The binder covered a mixed surface on a DUF2695 domain-containing protein from Actinomycetes: helices bearing aromatic and aliphatic side chains, a loop rich in acidic residues, and an aromatic C-terminal tail. All structures and outcomes described here were computed, and none was measured.

Target sequence: MTSTPLDEAEEYLRDLARRMTDPADGECLHCYVFRMLTFGCAGLRWARRYREARAPAATALVRRLRSRGAGCDCEIFWNAFTLRSEFMVVKAWMDPDLGLMKEDPEYPDPMPACRGVRRGSTQPCALWRAQSRYDRAYGW

Starting antibody Fv: VH: QITLKESGPTLVKPTQTLTLTCTFSGFPKTSRPRDVSWIRQPPGKALEWLALIFLGFIQLNNPSLKSRLTVTKDTSKNQVVLTMTNMDPVDTATYYCARIRLRTPFPYWGQGTLVTVSS VL: DIQMTQSPSSLSTSVGDRVTITCRASQGIGDGVAWYQQKPGKAPKLLIYEASNLASGVASRFSGSGSGTDFTFTISSLQPEDVATYFCQQYYFSPLTFGQGTKLEIK

Co-folded model of the target and the binder:
């Protein structure tokens, strides 16, 4: 006899919290982590959560992310991956004195739906690409 | 032309909370504040990065300052606000806000505001 | 945290001389280094980003090089207006960190 009403309530609450933070079916690592960053960045907690839930065989995930400069979930997008340019938003407007004005590209709000990945994959869906040195030179 | 300006108190007593505002100008009115960082410099010492907002919502804080820092964005006013709790005389510094452009370093800085923490 | 160790801490030299300042990162940071000039009472001014790219409007006598852990900033021919403190900064890993600075003076 190892189960009490208190133990059952704790398990229910733990299960509920897990369901609220689970990756969606077919959701890629990058889309999952991106939306979970609304809860803040603390190490690679969301990337690890994804691996545990969807890709347990990907035991090198943390090492691979760190090799691309991502020691925390935020750095996945700071250093390693970015939204592909065709999904970026560039707001533009006509200034009566200066003509056509454009803002820098930015991520859309809301984000496009995840394009999906195979079960067990830690690869990005078609929304994302690995960053290159040209991305780092952008910004003037 | 894009400009940034820091505003807030220049004298704060120990234990008080500092609130600084970074105001952007030269942006179209429909534009929201871009990615912004707070940096400070104690007199005669190195620059210290405090926090930034990345991709419009991701907050990165210097872990050495932990829960003392809060950065909030008011897009309706083109403002970013730094709140820093429990001020101490060692926090005396010039505080800057600076713009980040998609992972590039800080090409645009405000003029800075000196905040002195003393009784 | 990435420590940026800058050398020398101060330097006094003559107009027209070549100036070299170095920064060493405590671990590899690719080319994620910027260099700034700061004059008294002023905000830093970005000179170099991505280790070697000259920022817009910056004089060509300023240059940068390096990758990984060892970075160099050079003024090819020192001018009187170059008297300032110079800082390196890494922006590859959070937290973003700065070197302690090099104060440059003219003899």
């Amino acid at each position: 006899m190892t189960s009490t009403p208190l133990d059952e309530a704790e398990e229910y609450l733990r299960d509920l919290a897990r369901r609220m933070t689970d990756p969606a079916d077919g959701e890629c690592l990058h889309c999952y982590v991106f939306r979970m960053l609304t809860f803040g960045c603390a190490g690679l907690r969301w990337a690890r959560r994804y691996r545990e839930a969807r890709a347990p065989a990907a035991t090198a995930l943390v090492r691979r992310l760190r090799s691309r400069g991502a020691g925390c979930d935020c750095e996945i997008f700071w250093n390693a991956f970015t939204l592909r340019s065709e999904f970026m938003v560039v707001k533009a407007w006509m200034d009566p004195d200066l003509g056509l004005m454009k803002e820098d590209p930015e991520y859309p709000d809301p984000m496009p739906a995840c394009r999906g990945v195979r079960r067990g994959s830690t690869q990005p869906c078609a929304l994302w690409r690995a960053q290159s040195r040209y991305d780092r030179a952008y910004g003037w | 032309q894009i400009t940034l300006k820091e505003s807030g108190p220049t004298l704060v007593k120990p234990t008080q909370t500092l609130t600084l505002t970074c105001t952007f100008s030269g942006f179209p009115k429909t534009s929201r504040p871009r990615d912004v960082s707070w940096i400070r410099q104690p007199p005669g010492k190195a620059l210290e990065w405090l926090a930034l907002i990345f991709l419009g919502f991701i907050q990165l804080n210097n872990p050495s300052l932990k829960s003392r820092l809060t950065v909030t964005k008011d897009t309706s006013k083109n403002q970013v606000v730094l709140t820093m709790t429990n001020m101490d005389p060692v926090d005396t510094a010039t505080y800057y806000c600076a713009r980040i452009r998609l992972r590039t370093p800080f090409p645009y800085w405000g003029q800075g505001t000196l905040v002195t923490v003393s009784s | 945290d990435i420590q940026m160790t800058q050398s020398p801490s101060s330097l006094s030299t003559s107009v027209g001389d070549r100036v070299t300042i170095t920064c060493r990162a405590s671990q590899g940071i690719g080319d994620g280094v910027a260099w700034y000039q700061q004059k008294p009472g002023k905000a830093p001014k970005l000179l170099i980003y991505e280790a070697s790219n000259l920022a817009s409007g910056v004089a060509s006598r300023f240059s940068g090089s390096g990758s990984g852990t060892d970075f160099t900033f050079t003024i090819s021919s020192l001018q009187p207006e170059d008297v300032a403190t110079y800082f390196c900064q890494q922006y590859y890993f959070s937290p973003l960190t700065f070197g302690q600075g090099t104060k440059l003076e003219i003899k």

Numbering runs sequentially along each chain and follows no antibody scheme. Binder residues carry the prefix VH or VL, and residues without one belong to the target. Each variant was built on the baseline, the best design up to that point.

## VH T30->S

VH T30, in CDR-H1, only grazed K91. As a result of the swap, predicted affinity was lost.

Serine brushed K91 and E106, but the binder shifted, losing the VH R34 salt bridge to E106 and the VH P28 contact with W93. Threonine's methyl group may have helped shape the loop.

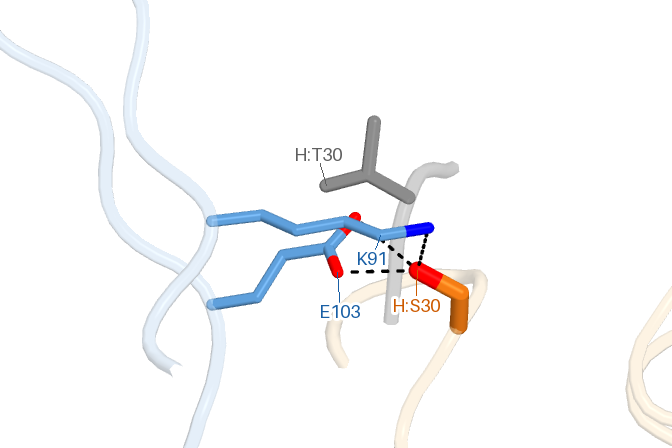
VH T30->S near K91 and E103, with the old side chain gray (overlaid on the new pose), the new one orange and target residues blue. Only one of the repeated predictions is pictured each time, with dashes for its possible hydrogen bonds; the text counts only contacts that most of the models share.

## VH R32->S + VL A55->Q + VL F93->S

VH R32 paired with E106 while lying near the like-charged K91. VL A55 had no steady contact, and VL F93 rested on G69. This variant probably bound worse, according to the prediction.

It could not be placed reliably on the target. Removing a salt bridge may have mattered, but the three swaps could not be separated.

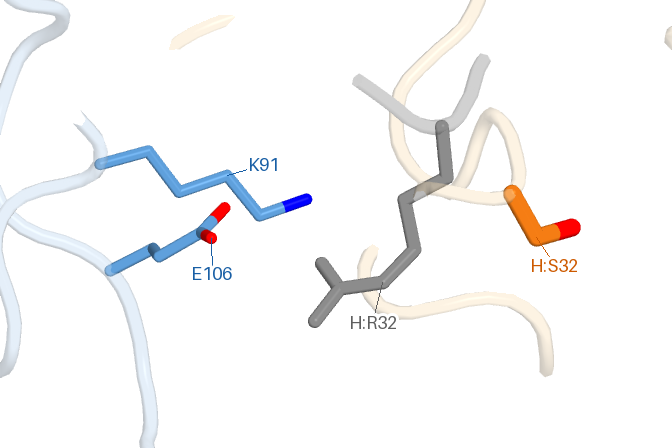
VH R32->S, shown with K91 and E106.

## VH P28->I + VH S31->Y + VH R101->H

VH P28 lay against W93, and VH S31 hydrogen-bonded to E103. In CDR-H3, VH R101 engaged the charge of D104 and the backbone of G139. This variant's modelled binding was on par with the baseline's, and the swaps were not kept.

In a shifted pose, isoleucine reached W140 and tyrosine met K102, E103 and P105. Histidine only skimmed Y138 and G139, and VH F57 left L37 and T38. Gains and losses plausibly cancelled.

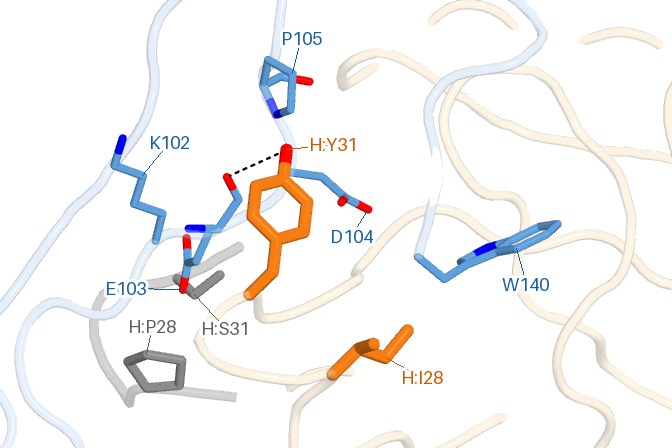
VH S31->Y + VH P28->I with K102, E103, D104, P105 and W140, the old binder overlaid on the new pose.

## VL S94->P

In CDR-L3, VL S94 hydrogen-bonded through its backbone to E75. For this variant, binding was expected to be far weaker than the baseline's.

No dependable pose emerged. Proline lacks an amide hydrogen and restricts the backbone, which the loop, with its existing neighbours, may have been unable to accommodate.

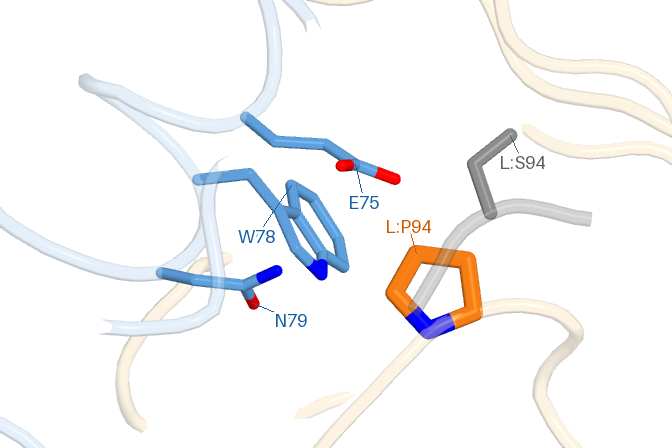
VL S94->P, shown with E75, W78 and N79.

## VH L55->F

VH L55, in CDR-H2, sat against Y107. The swap cost predicted affinity.

Phenylalanine touched F34, Y107, P108 and M111, but the binder moved. VH F54 came off F77, and hydrogen bonds to E103 and Q131 disappeared. The larger ring seemingly made its contacts at the expense of others.

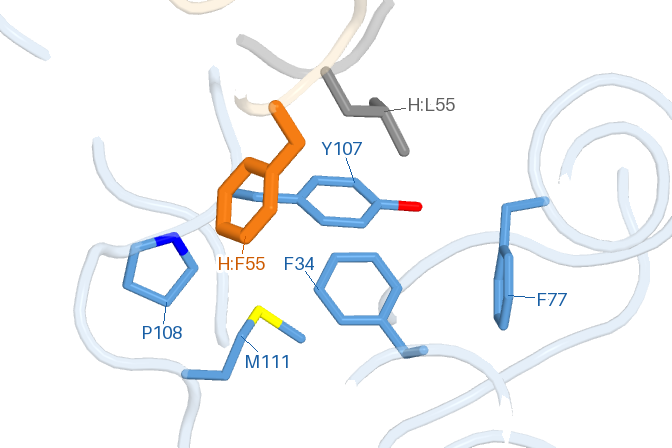
VH L55->F among F34, F77, Y107, P108 and M111.

## VH F54->R

VH F54 nestled against the rings of F77 and W78. The arginine variant probably bound worse, as modelled.

Its position on the target was uncertain. A flexible, charged side chain was likely a poor substitute for a nonpolar ring on this aromatic patch.

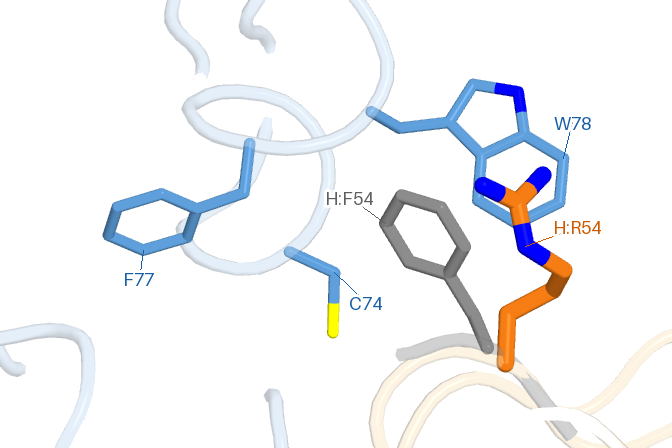
VH F54->R, shown with C74, F77 and W78.

## VH T104->S + VL F93->S + VL S94->P

VH T104 lightly touched R136 and Y138, VL F93 rested on G69, and the VL S94 backbone bonded to E75. Here computed binding was stronger than that of the starting design, and this variant became the baseline.

VL S93 now hydrogen-bonded to E75, while VL P94 pressed against E75 and W78. VH S104 only grazed R136. The proline that had hurt alone was thus acceptable in company, perhaps because the adjacent serine took over the bond to E75 or gave the loop room. Neither serine swap was tested alone, so the credit belonged to the set.

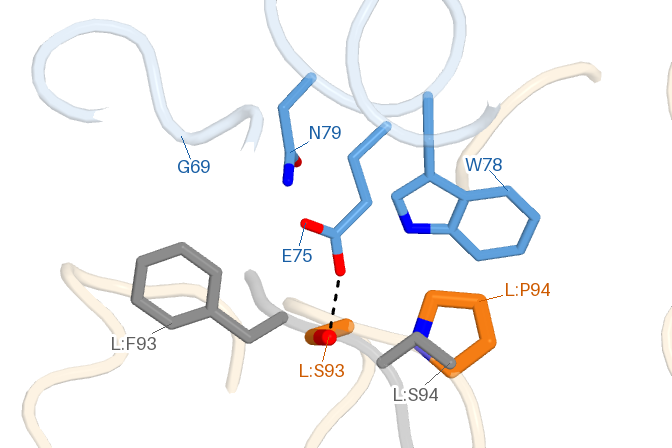
VL F93->S + VL S94->P with G69, E75, W78 and N79.

## VH L102->G

In the new baseline, VH L102 of CDR-H3 leaned on W140. With glycine there, binding was expected to be stronger, and the swap was carried forward.

Glycine itself scarcely reached W78, but the binder resettled. VH L55 gained contact with F34, VH P107 with W140, and VH R34 with E106, while some contacts were lost, including a VL D31 salt bridge to R136. Less bulk or a freer backbone may have let the surrounding loops fit better.

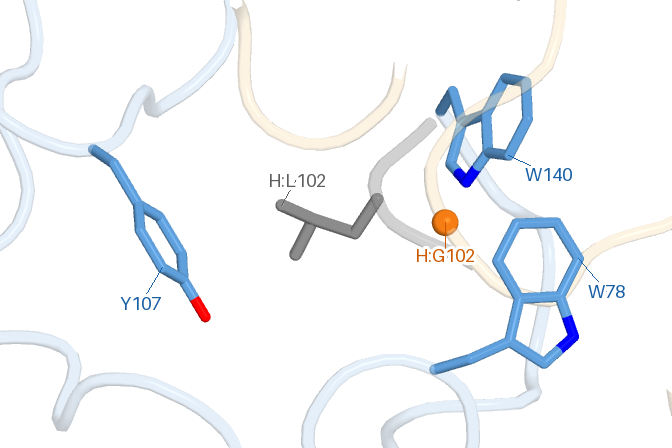
VH L102->G, shown with W78, Y107 and W140.

## VH L55->S + VH I100->L + VH P105->Q

VH L55 now lay among F34, F77 and Y107. VH I100 brushed W78, and VH P105 rested on Y138. With these swaps, much predicted affinity was lost.

The model found no trustworthy arrangement. Putting polar side chains at two nonpolar contacts was a plausible cause, though no single swap could be blamed.

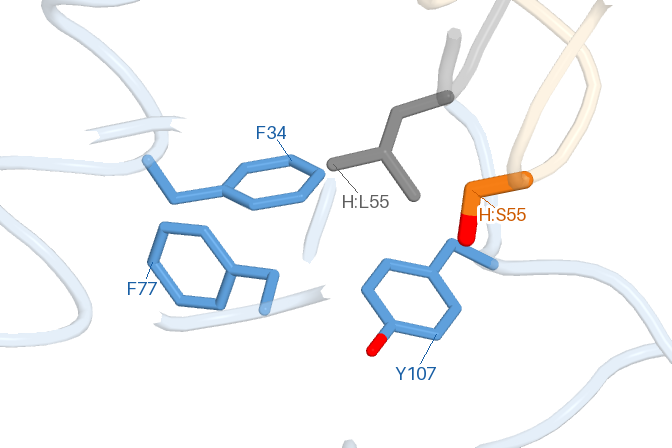
VH L55->S, shown with F34, F77 and Y107.

## VH K29->W + VH R101->I + VH S104->V

VH K29 and VH S104 had no stable partners on the target, whereas VH R101 formed a salt bridge with D104. This variant was predicted to bind far worse.

Tryptophan found K91 and W93, valine made no steady contact, and isoleucine merely grazed D104. As the pose changed, VH R103 let go of W78 and N79. The lost charge pair may have contributed, as may two β-branched residues stiffening CDR-H3.

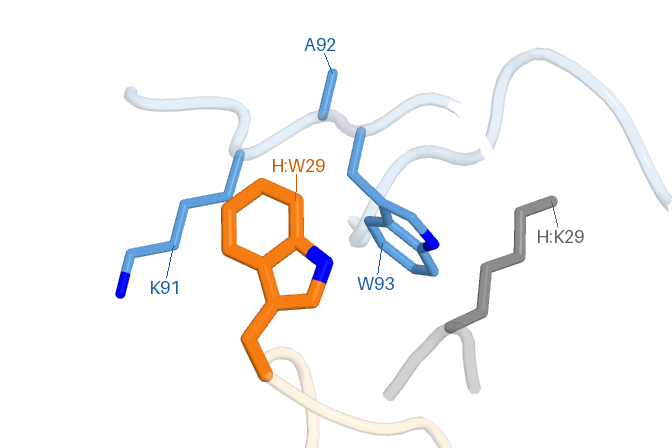
VH K29->W with K91, A92 and W93, the old binder overlaid on the new pose.

## VH F54->Y + VH F57->H + VH P105->A

VH F54 contacted F77 and W78, VH F57 covered F34, L37 and T38, and VH P105 met Y138. This variant's computed binding was far weaker than the baseline's.

In a shifted pose, tyrosine kept both ring contacts and bonded to the F77 backbone. Histidine touched F34 and bonded to its backbone but gave up L37 and T38, and alanine only skimmed W140. The added hydrogen bonds apparently did not repay the lost packing, perhaps because polar groups must shed water to be buried.

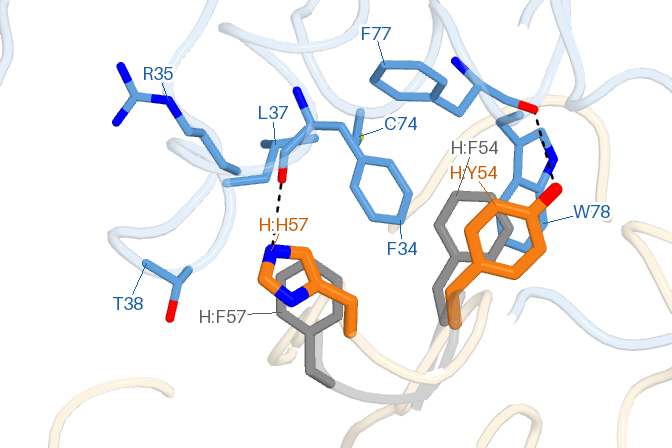
VH F57->H + VH F54->Y with F34, R35, L37, T38, C74, F77 and W78.

## VH R34->Y + VL A55->F + VL Y92->N

VH R34 formed salt bridges with E103 and E106, and VL A55 had no steady contact. VL Y92 lay on N79, its backbone bonding to W78 and N79. Binding was expected to be far weaker than the baseline's.

The new tyrosine held no target residue, phenylalanine brushed W140, and asparagine kept only the backbone bond to N79. Losing the positive charge facing the acidic loop was a likely contributor, although it was not isolated.

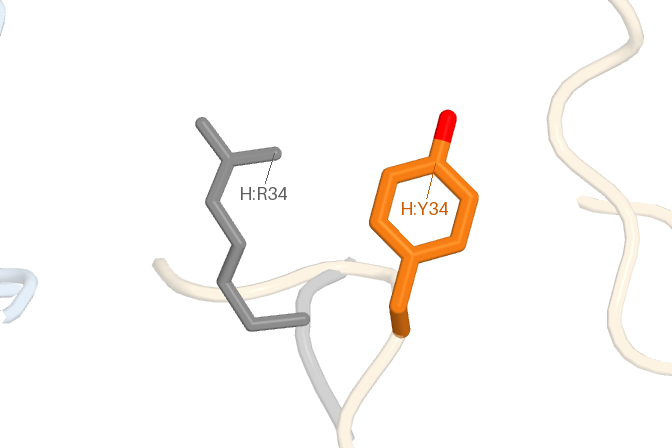
VH R34->Y, with the old binder overlaid on the new pose and no target residue near enough to draw.

## VH P28->Y

In this baseline, VH P28 made only glancing contact with L98. The swap lowered predicted affinity.

Tyrosine made similarly faint contact with K102 and E103, so the contacts did not explain the result.

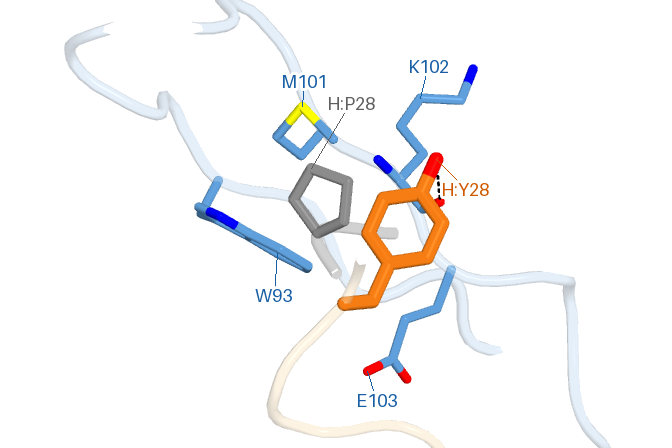
VH P28->Y with W93, M101, K102 and E103, the old binder overlaid on the new pose.

## VL P94->M

VL P94 sat against W78. The methionine variant probably bound worse, by the model's account.

Methionine kept the W78 contact and restored the backbone bond to E75, but the binder shifted and VL L96 left W78. With VL S93 next door, proline's rigidity may have been worth more than that bond.

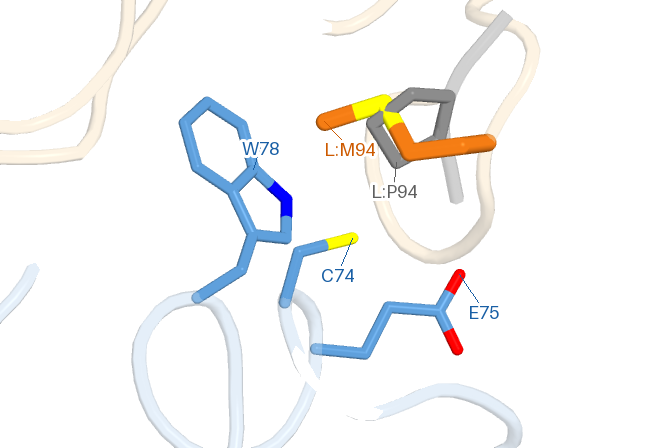
VL P94->M, shown with C74, E75 and W78.

## The final design and what the predictions favored

The best design carried VH L102->G + VH T104->S + VL F93->S + VL S94->P. It was predicted to bind far better than the start, with a confidently modelled interface.

Final sequence: VH: QITLKESGPTLVKPTQTLTLTCTFSGFPKTSRPRDVSWIRQPPGKALEWLALIFLGFIQLNNPSLKSRLTVTKDTSKNQVVLTMTNMDPVDTATYYCARIRGRSPFPYWGQGTLVTVSS VL: DIQMTQSPSSLSTSVGDRVTITCRASQGIGDGVAWYQQKPGKAPKLLIYEASNLASGVASRFSGSGSGTDFTFTISSLQPEDVATYFCQQYYSPPLTFGQGTKLEIK

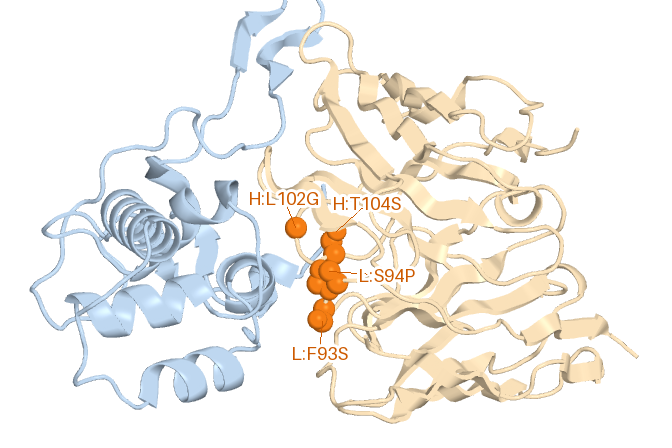
The final complex, with the target pale blue, the binder pale orange and side chains that differ from the start as orange spheres.

On the helices, the predictions favored nonpolar side chains of the fitting size: phenylalanine at VH 54 against F77 and W78, leucine at VH 55 among F34, F77 and Y107, and phenylalanine at VH 57 over F34, L37 and T38. CDR-L3 also held W78, through backbone bonds from VL Y91 and VL Y92 and packing from VL P94 and VL L96, while VL S93 bonded to E75.

At the acidic loop they favored arginines, with VH R34 facing E103 and E106, and VH R99 and VH R101 facing D104, although one combination replaced VH R101 without net cost. CDR-H3 did better with glycine than leucine at VH 102, leaving VH P105, VH P107 and VH Y108 to cover Y138 and W140.

The predictions argued against polar or bulkier replacements in the CDR-H2 patch and generally against removing arginines near the acidic loop, though much of that evidence came from combined swaps. They also disfavored the single swaps tried at the lightly contacting VH P28 and VH T30, and proline at VL 94 without its companion swaps.